Editing a nanobody against pyrimidine/purine nucleoside phosphorylase

The nanobody in this study covered a surface of beta strands and adjoining loops on pyrimidine/purine nucleoside phosphorylase from Acidovorax ebreus, where aromatic and sulfur-containing side chains lie alongside polar and charged ones. All structures and binding changes described here were computed from predicted interfaces, and none was measured.

Target sequence: MTTEKIDGVSVTTQANVYFDGKCVSHNLTYPDGTKKSVGVVLPATLTFGTGAPEIMECVGGSCEYQLDGTDAWVKVGAGEKFSVPGNSKFNIRVTEAFHYICHYG

Starting nanobody: EVQLVESGGGVVQPGGSLRLSCAASGFSGIIYVMYWYRQAAGIERELIAIIYSGGTTSYVDSVKGRFTISRDNSENTMYLQMNSLRAEDTGLYYCAAREEGYLDPDAFQYWGQGTLVTVSS

Here is the predicted structure of the unmutated complex.
């Protein structure tokens, strides 16, 4: 089961365009001030860092991720999530468009 | 160590021009977006201009047509060309920047110390 829509949020209309267009996202702001983003990673292998802890929720496609300090690549499919510790980083590799919700905190 | 250093502030007459610089150093990756903010005495800091690494720019209405933001990615330096200056442009001008490589847009935004612009006759 995947999240098909989010209701009742403000969407920042200027997108984030990262890594020469390989990752595109929009920031969401909930009425209570909670922030998330929705985005797409196109076929690539990318590295992202974290400040606060993050949860990546797959809402379409799939990816593999590798947490900092590990050798394993873990597969993530639709409806699945993975957690990244704060003040860390992870690698993500994508062979078809990976659609996600990123939860901060 | 990440540093942003502003320069080019000074005293200028109304109608005059100044060019501010923001030199960035210590970033390990691409600087995704750079900002100019200004703060007049007794007023909250105001975002006035934005430039993305891809070259897209945005301005607040009060400076549109008078200010031009630009950046030189080879030197990691951002500029603000300020023309037709007015008394209300007086304030402390800050640059800020965010590095690429974070999904959270609020992670690790860096600030300079500011450069003073005074517009007076």
């Amino acid at each position: 089961m995947t999240t098909e829509k989010i209701d009742g949020v403000s969407v920042t209309t200027q997108a984030n365009v990262y890594f020469d267009g390989k990752c595109v996202s929009h920031n969401l702001t909930y009425p209570d001030g909670t922030k998330k983003s929705v985005g797409v990673v196109l076929p690539a292998t990318l590295t992202f860092g974290t400040g606060a802890p993050e949860i990546m929720e797959c809402v379409g496609g799939s990816c593999e991720y590798q947490l900092d300090g590990t050798d394993a690549w873990v597969k993530v499919g639709a409806g699945e999530k993975f957690s990244v510790p704060g003040n860390s980083k992870f690698n993500i590799r994508v062979t078809e468009a990976f659609h996600y919700i990123c939860h901060y905190g | 160590e990440v540093q942003l250093v502003e320069s080019g502030g000074g005293v200028v007459q109304p109608g005059g021009s100044l060019r501010l610089s923001c030199a960035a150093s210590g970033f390990s990756g691409i600087i995704y977006v750079m900002y100019w903010y200004r703060q007049a005495a007794g007023i909250e800091r105001e975002l006035i201009a934005i430039i993305y690494s891809g070259g897209t720019t945005s301005y607040v209405d009060s400076v549109k047509g008078r200010f031009t933001i630009s950046r030189d990615n080879s030197e990691n330096t951002m500029y603000l060309q300020m023309n037709s200056l007015r008394a209300e442009d007086t304030g402390l001008y800050y640059c800020a920047a965010r590095e690429e490589g974070y999904l959270d847009p609020d992670a690790f935004q860096y600030w300079g110390q500011g450069t003073l612009v005074t517009v007076s006759s």

Residues are numbered sequentially along each chain, without an antibody numbering scheme. In the starting model, the nanobody's third binding loop, CDR3, made most of the contacts, from R98 to F108. Its Y32 in CDR1 and Y52 in CDR2 supplied the rest. Each variant carried one edit to the parent sequence, meaning the best design at that point.

The first variant, P to Q at position 105 in CDR3, ranked lower than the parent sequence. Proline had rested against target N27. Glutamine kept that contact and added a hydrogen bond to it, while binder R98 and F108 gained contacts with target N16 and T50, respectively. These gains did not explain the result, though losing proline's rigidity may have mattered.

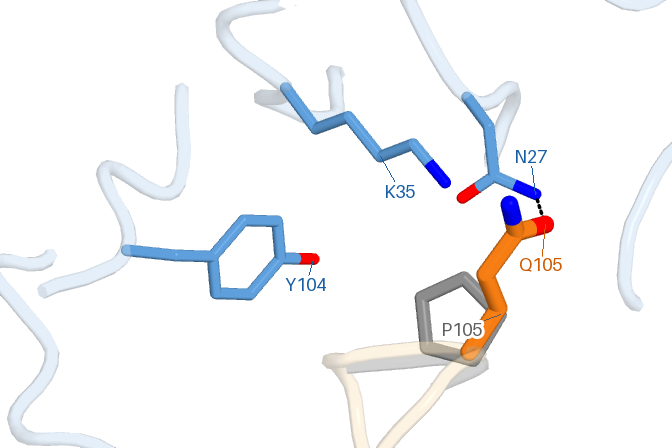
P to Q at position 105, with the old side chain in gray, the new one in orange and target N27, K35 and Y104 in blue. Here and below, any dashes link polar atoms that lie close in one sampled model; the text follows the consensus of the predictions, so the two can differ.

With Y to D at position 32, predicted binding was much weaker. The tyrosine had lain against target V17 and Y18 and hydrogen-bonded to the V17 backbone. The variant could not be placed reliably, but a short, charged aspartate was probably a poor substitute for a ring on this largely nonpolar patch.

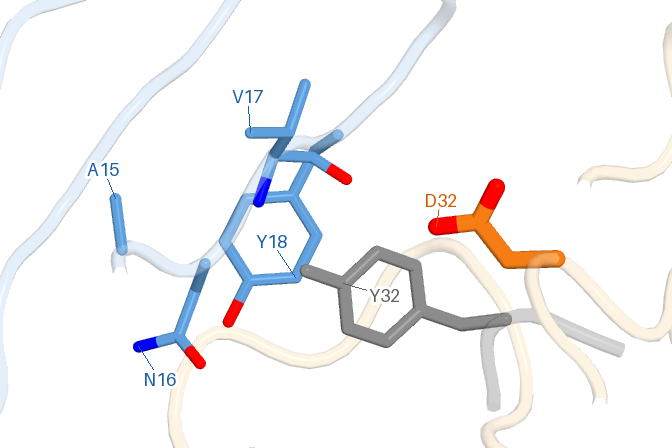
Y to D at position 32, with target A15, N16, V17 and Y18.

Changing Y to R at position 52 was expected to hurt. Both side chains touched target Q14. Elsewhere, target Y18 lost its hydrogen bond with binder R98 and gained one with the backbone of binder Y102, so the contacts offered no clear cause.

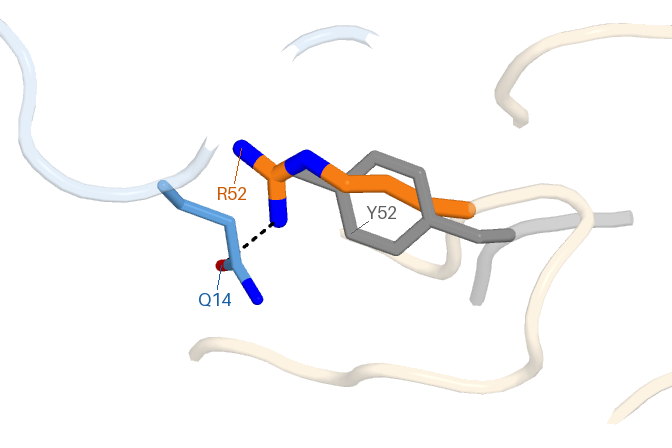
Y to R at position 52, with target Q14.

The edit L to T at position 103 was strongly disfavored by the calculation. Leucine had nestled among target F48, M56, F90 and C102, with its backbone hydrogen-bonded to target Y104. No dependable arrangement emerged for threonine, which is smaller and more polar and probably left this hydrophobic pocket underfilled.

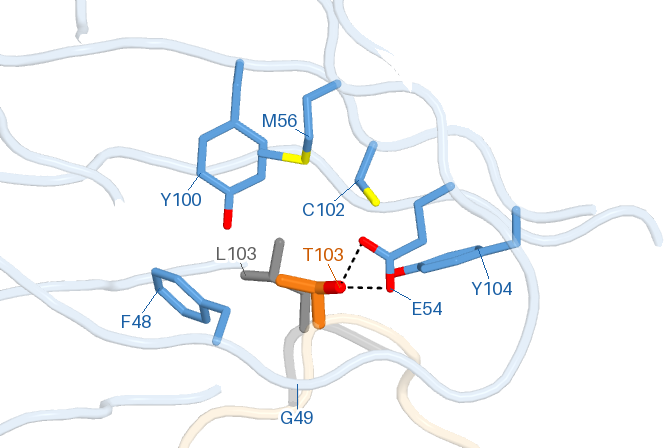
L to T at position 103, with target F48, M56, C102 and Y104.

At the same site, L to W at position 103 ranked far lower. Tryptophan is hydrophobic, but its rigid double ring may have been too large for the space leucine occupied beside target F48 and M56. The model was too uncertain to show new contacts.

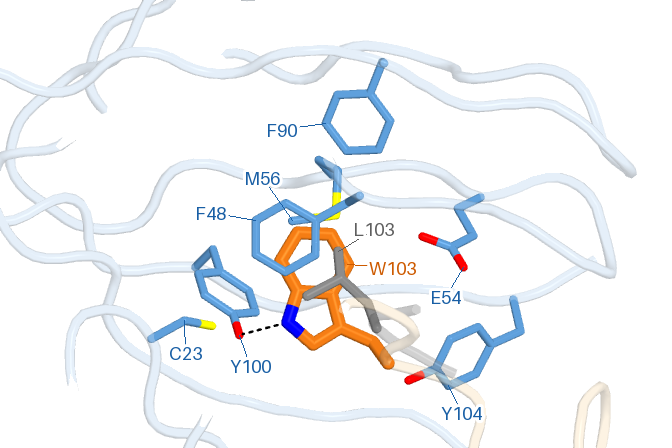
L to W at position 103, with target C23, F48, M56 and F90.

The modelled interaction got stronger with G to A at position 101. Glycine had offered only a backbone-to-backbone hydrogen bond with target G49. Alanine preserved it and added contacts with target Y18, F19 and F48, suggesting that its methyl group filled a small gap among the rings. Binder Y32 shifted its hydrogen bond from the backbone of target V17 to that of F19, and its packing from Y18 to F19. Binder E100 came against target G49, and binder R98 lost its bond to target Y18. This variant became the parent sequence.

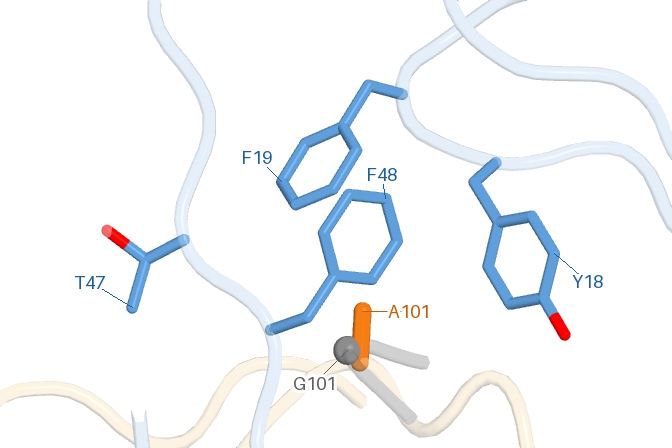
G to A at position 101, with target Y18, F19, T47 and F48.

On this new background, Y to V at position 102 was expected to hurt considerably. The tyrosine had lain over target G49 and T50, with its backbone hydrogen-bonded to target Y18. The valine variant had no trustworthy placement. Glycine leaves the target backbone exposed, and a short, branched side chain probably could not cover it as a flat ring did.

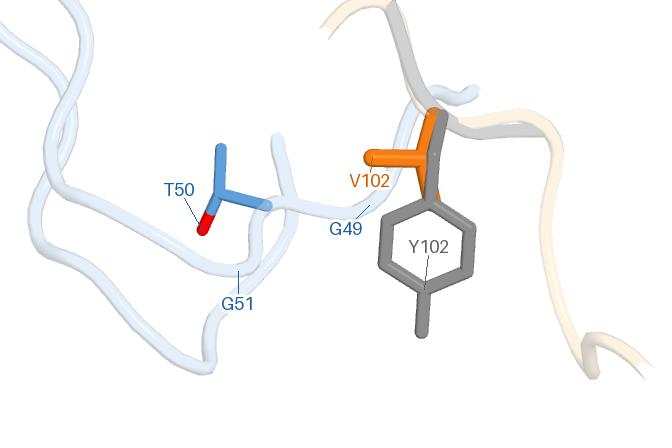
Y to V at position 102, with target G49, T50 and G51.

Predicted binding became far weaker after E to D at position 100. In the parent sequence, glutamate touched target G49 and formed a salt bridge with target K89. Aspartate retains the charge but is one carbon shorter, so it may have lacked the reach, although no reliable structure confirmed this.

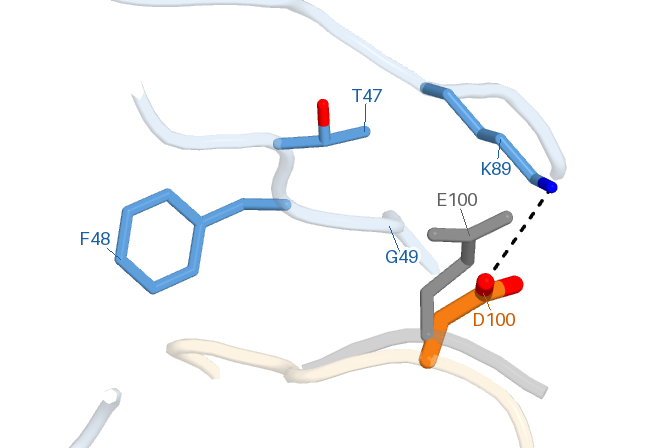
E to D at position 100, with target T47, F48, G49 and K89.

The calculation heavily disfavored P to G at position 105. Proline had been touching target N27 and Y104, whereas the glycine variant's position was unresolved. Since both glutamine and glycine ranked lower, the proline ring plausibly helped hold CDR3 in shape.

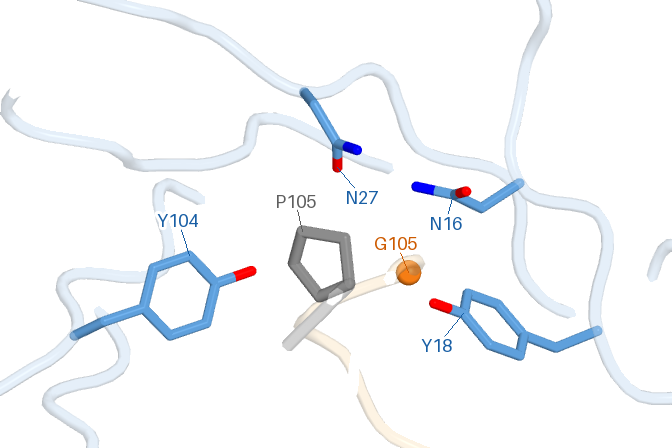
P to G at position 105, with target N16, Y18, N27 and Y104.

A variant with D to V at position 104 ranked much lower. The binder's aspartate had leaned against target Y104, and valine gave no credible complex. That contact did not explain so large a drop, though aspartate may have suited the loop's turn better.

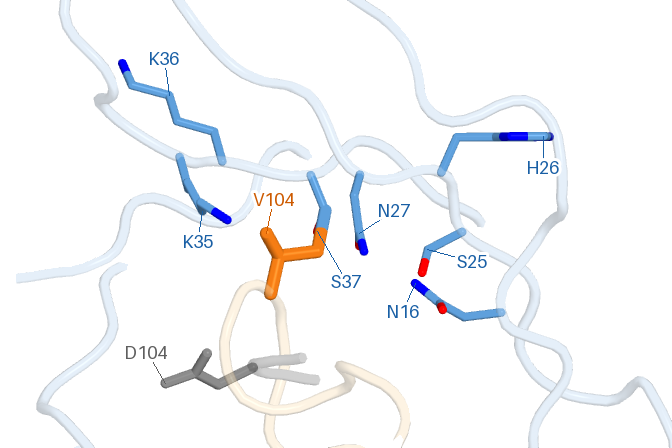
D to V at position 104, with target N16, S25, N27 and K35.

The modelled interaction got much weaker with L to Y at position 103. In this parent sequence, leucine contacted target Y18, F48, M56 and C102. Tyrosine's contacts could not be established, but its rigid ring and polar hydroxyl probably fitted that pocket poorly.

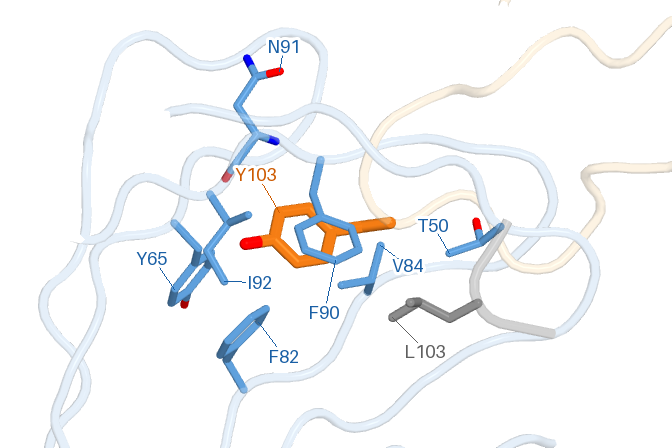
L to Y at position 103, laid onto the parent sequence's pose, with target T50, Y65, F82 and F90.

Next, Y to F at position 102 was strongly disfavored by the calculation. Phenylalanine kept both the packing against target G49 and T50 and the backbone hydrogen bond to target Y18. The missing hydroxyl therefore seemed to matter, although the contacts did not show why.

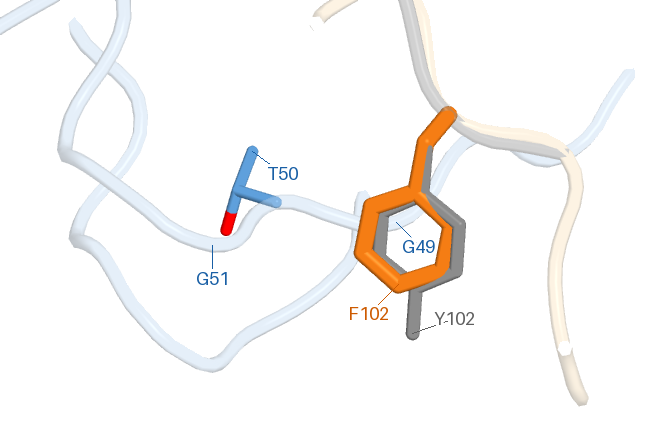
Y to F at position 102, with target G49, T50 and G51.

For Y to K at position 102, predicted binding was far weaker. The model did not settle on a binding arrangement. A flexible, charged lysine presumably could not reproduce tyrosine's fit over target G49 and T50.

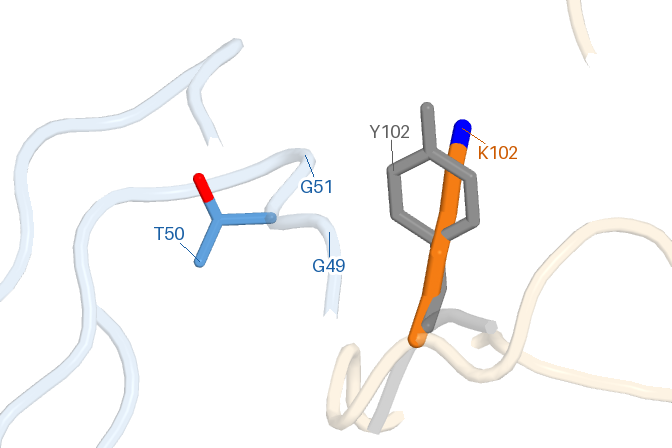
Y to K at position 102, with target G49, T50 and G51.

The edit D to P at position 106 was expected to hurt badly. Aspartate had formed a salt bridge with target K35, which proline cannot do. Proline also restricts the backbone, and with the variant's placement in doubt, either effect could have been responsible.

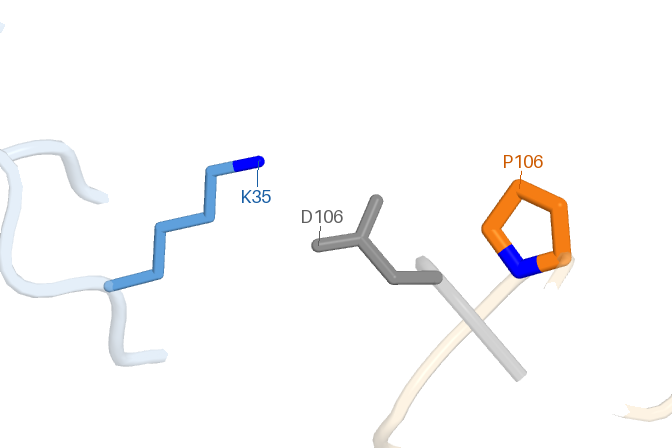
D to P at position 106, laid onto the parent sequence's pose, with target K35.

Changing L to H at position 103 gave a variant that ranked far lower. Histidine put a polar ring where leucine had met target Y18, F48, M56 and C102, and no reliable complex resulted. Together with threonine, tryptophan and tyrosine, it suggested that the pocket selected for both shape and hydrophobicity.

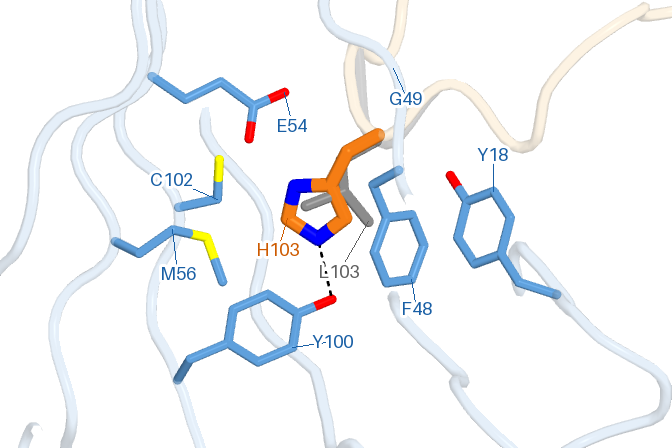
L to H at position 103, with target Y18, F48, M56 and C102.

After Y to T at position 32, the modelled interaction got much weaker. Tyrosine had touched target F19 and hydrogen-bonded to its backbone. The new contacts were uncertain, but threonine, despite having a hydroxyl, was probably too short to do the same.

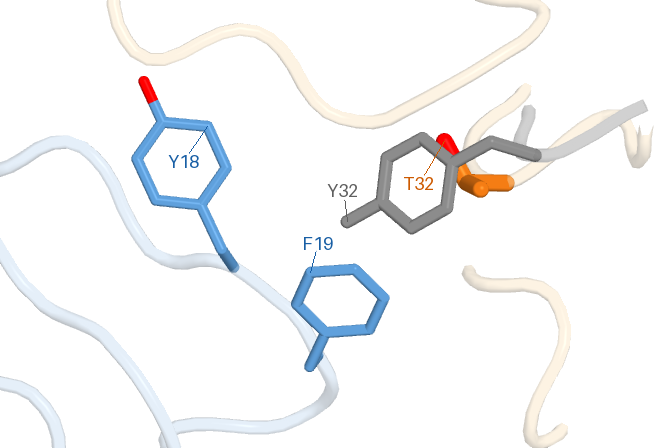
Y to T at position 32, with target Y18 and F19.

The calculation favored E to Y at position 100. Tyrosine kept the contact with target G49 and replaced the salt bridge to target K89 with packing against that residue. Lysine has a long hydrocarbon stem, and a ring lying beside it may have been worth more than a charge pair competing with water. This variant, which retained A101, became the parent sequence.

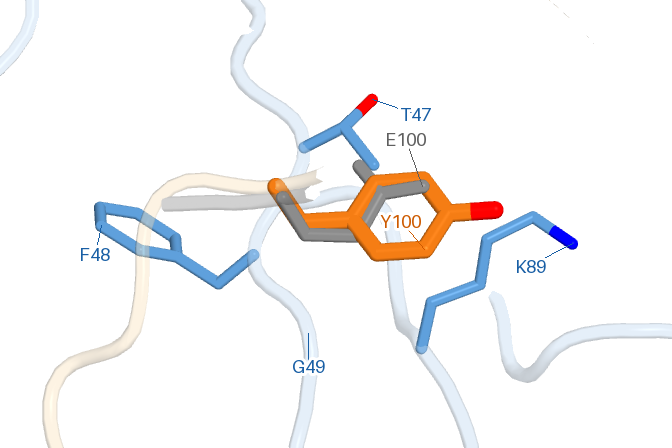
E to Y at position 100, with target T47, F48, G49 and K89.

From there, Y to T at position 100 made predicted binding much weaker. Threonine formed a hydrogen bond to the backbone of target G49 but lost the packing against G49 and K89. As with aspartate, a short side chain seemed unable to span this patch.

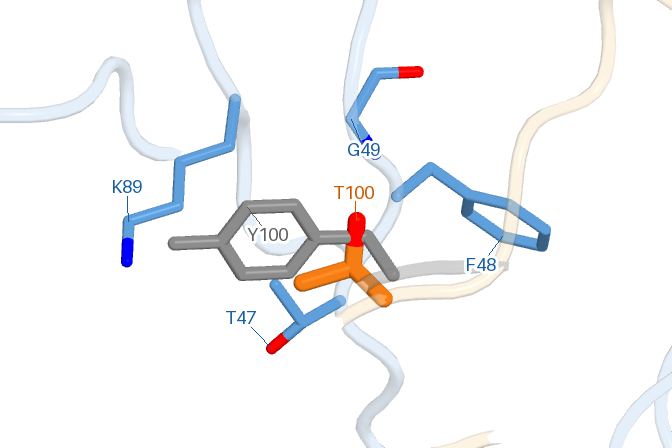
Y to T at position 100, with target T47, F48, G49 and K89.

The best design overall combined G to A at position 101 with E to Y at position 100. It ranked higher than the starting nanobody, and its interface was predicted with moderate confidence. That model also showed a hydrogen bond between binder T56 in CDR2 and target D20.

Final nanobody: EVQLVESGGGVVQPGGSLRLSCAASGFSGIIYVMYWYRQAAGIERELIAIIYSGGTTSYVDSVKGRFTISRDNSENTMYLQMNSLRAEDTGLYYCAAREYAYLDPDAFQYWGQGTLVTVSS

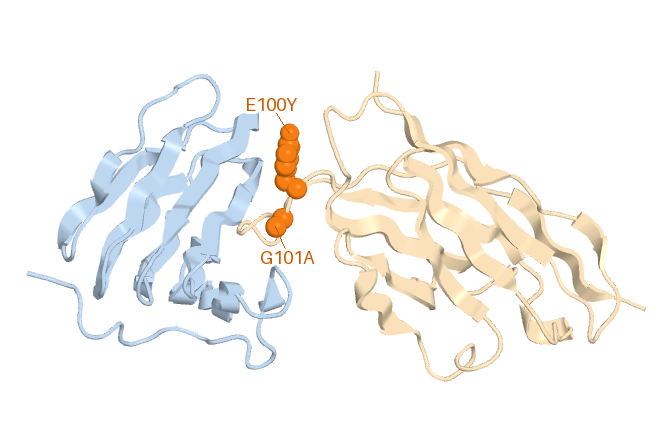
The whole final complex, with the target in pale blue, the binder in pale orange and the side chains that differ from the start as orange spheres.

Against this target, the predictions favored an interface carried by binder positions 100 to 106. They preferred a broad tyrosine at 100 against target G49 and K89, alanine at 101 among the target's aromatic rings, and tyrosine, hydroxyl included, at 102 over target G49 and T50. They also favored keeping leucine at 103 in the hydrophobic pocket, aspartate at 104, proline at 105 and aspartate at 106 opposite target K35, with the binder's tyrosines at 32 and 52 in support. The edits to avoid, by these calculations, were short side chains at 32 or 100, polar or aromatic replacements at 103, and removing proline at 105 or introducing it at 106. An added hydrogen bond did not by itself strengthen predicted binding, while both retained edits added packing against the target.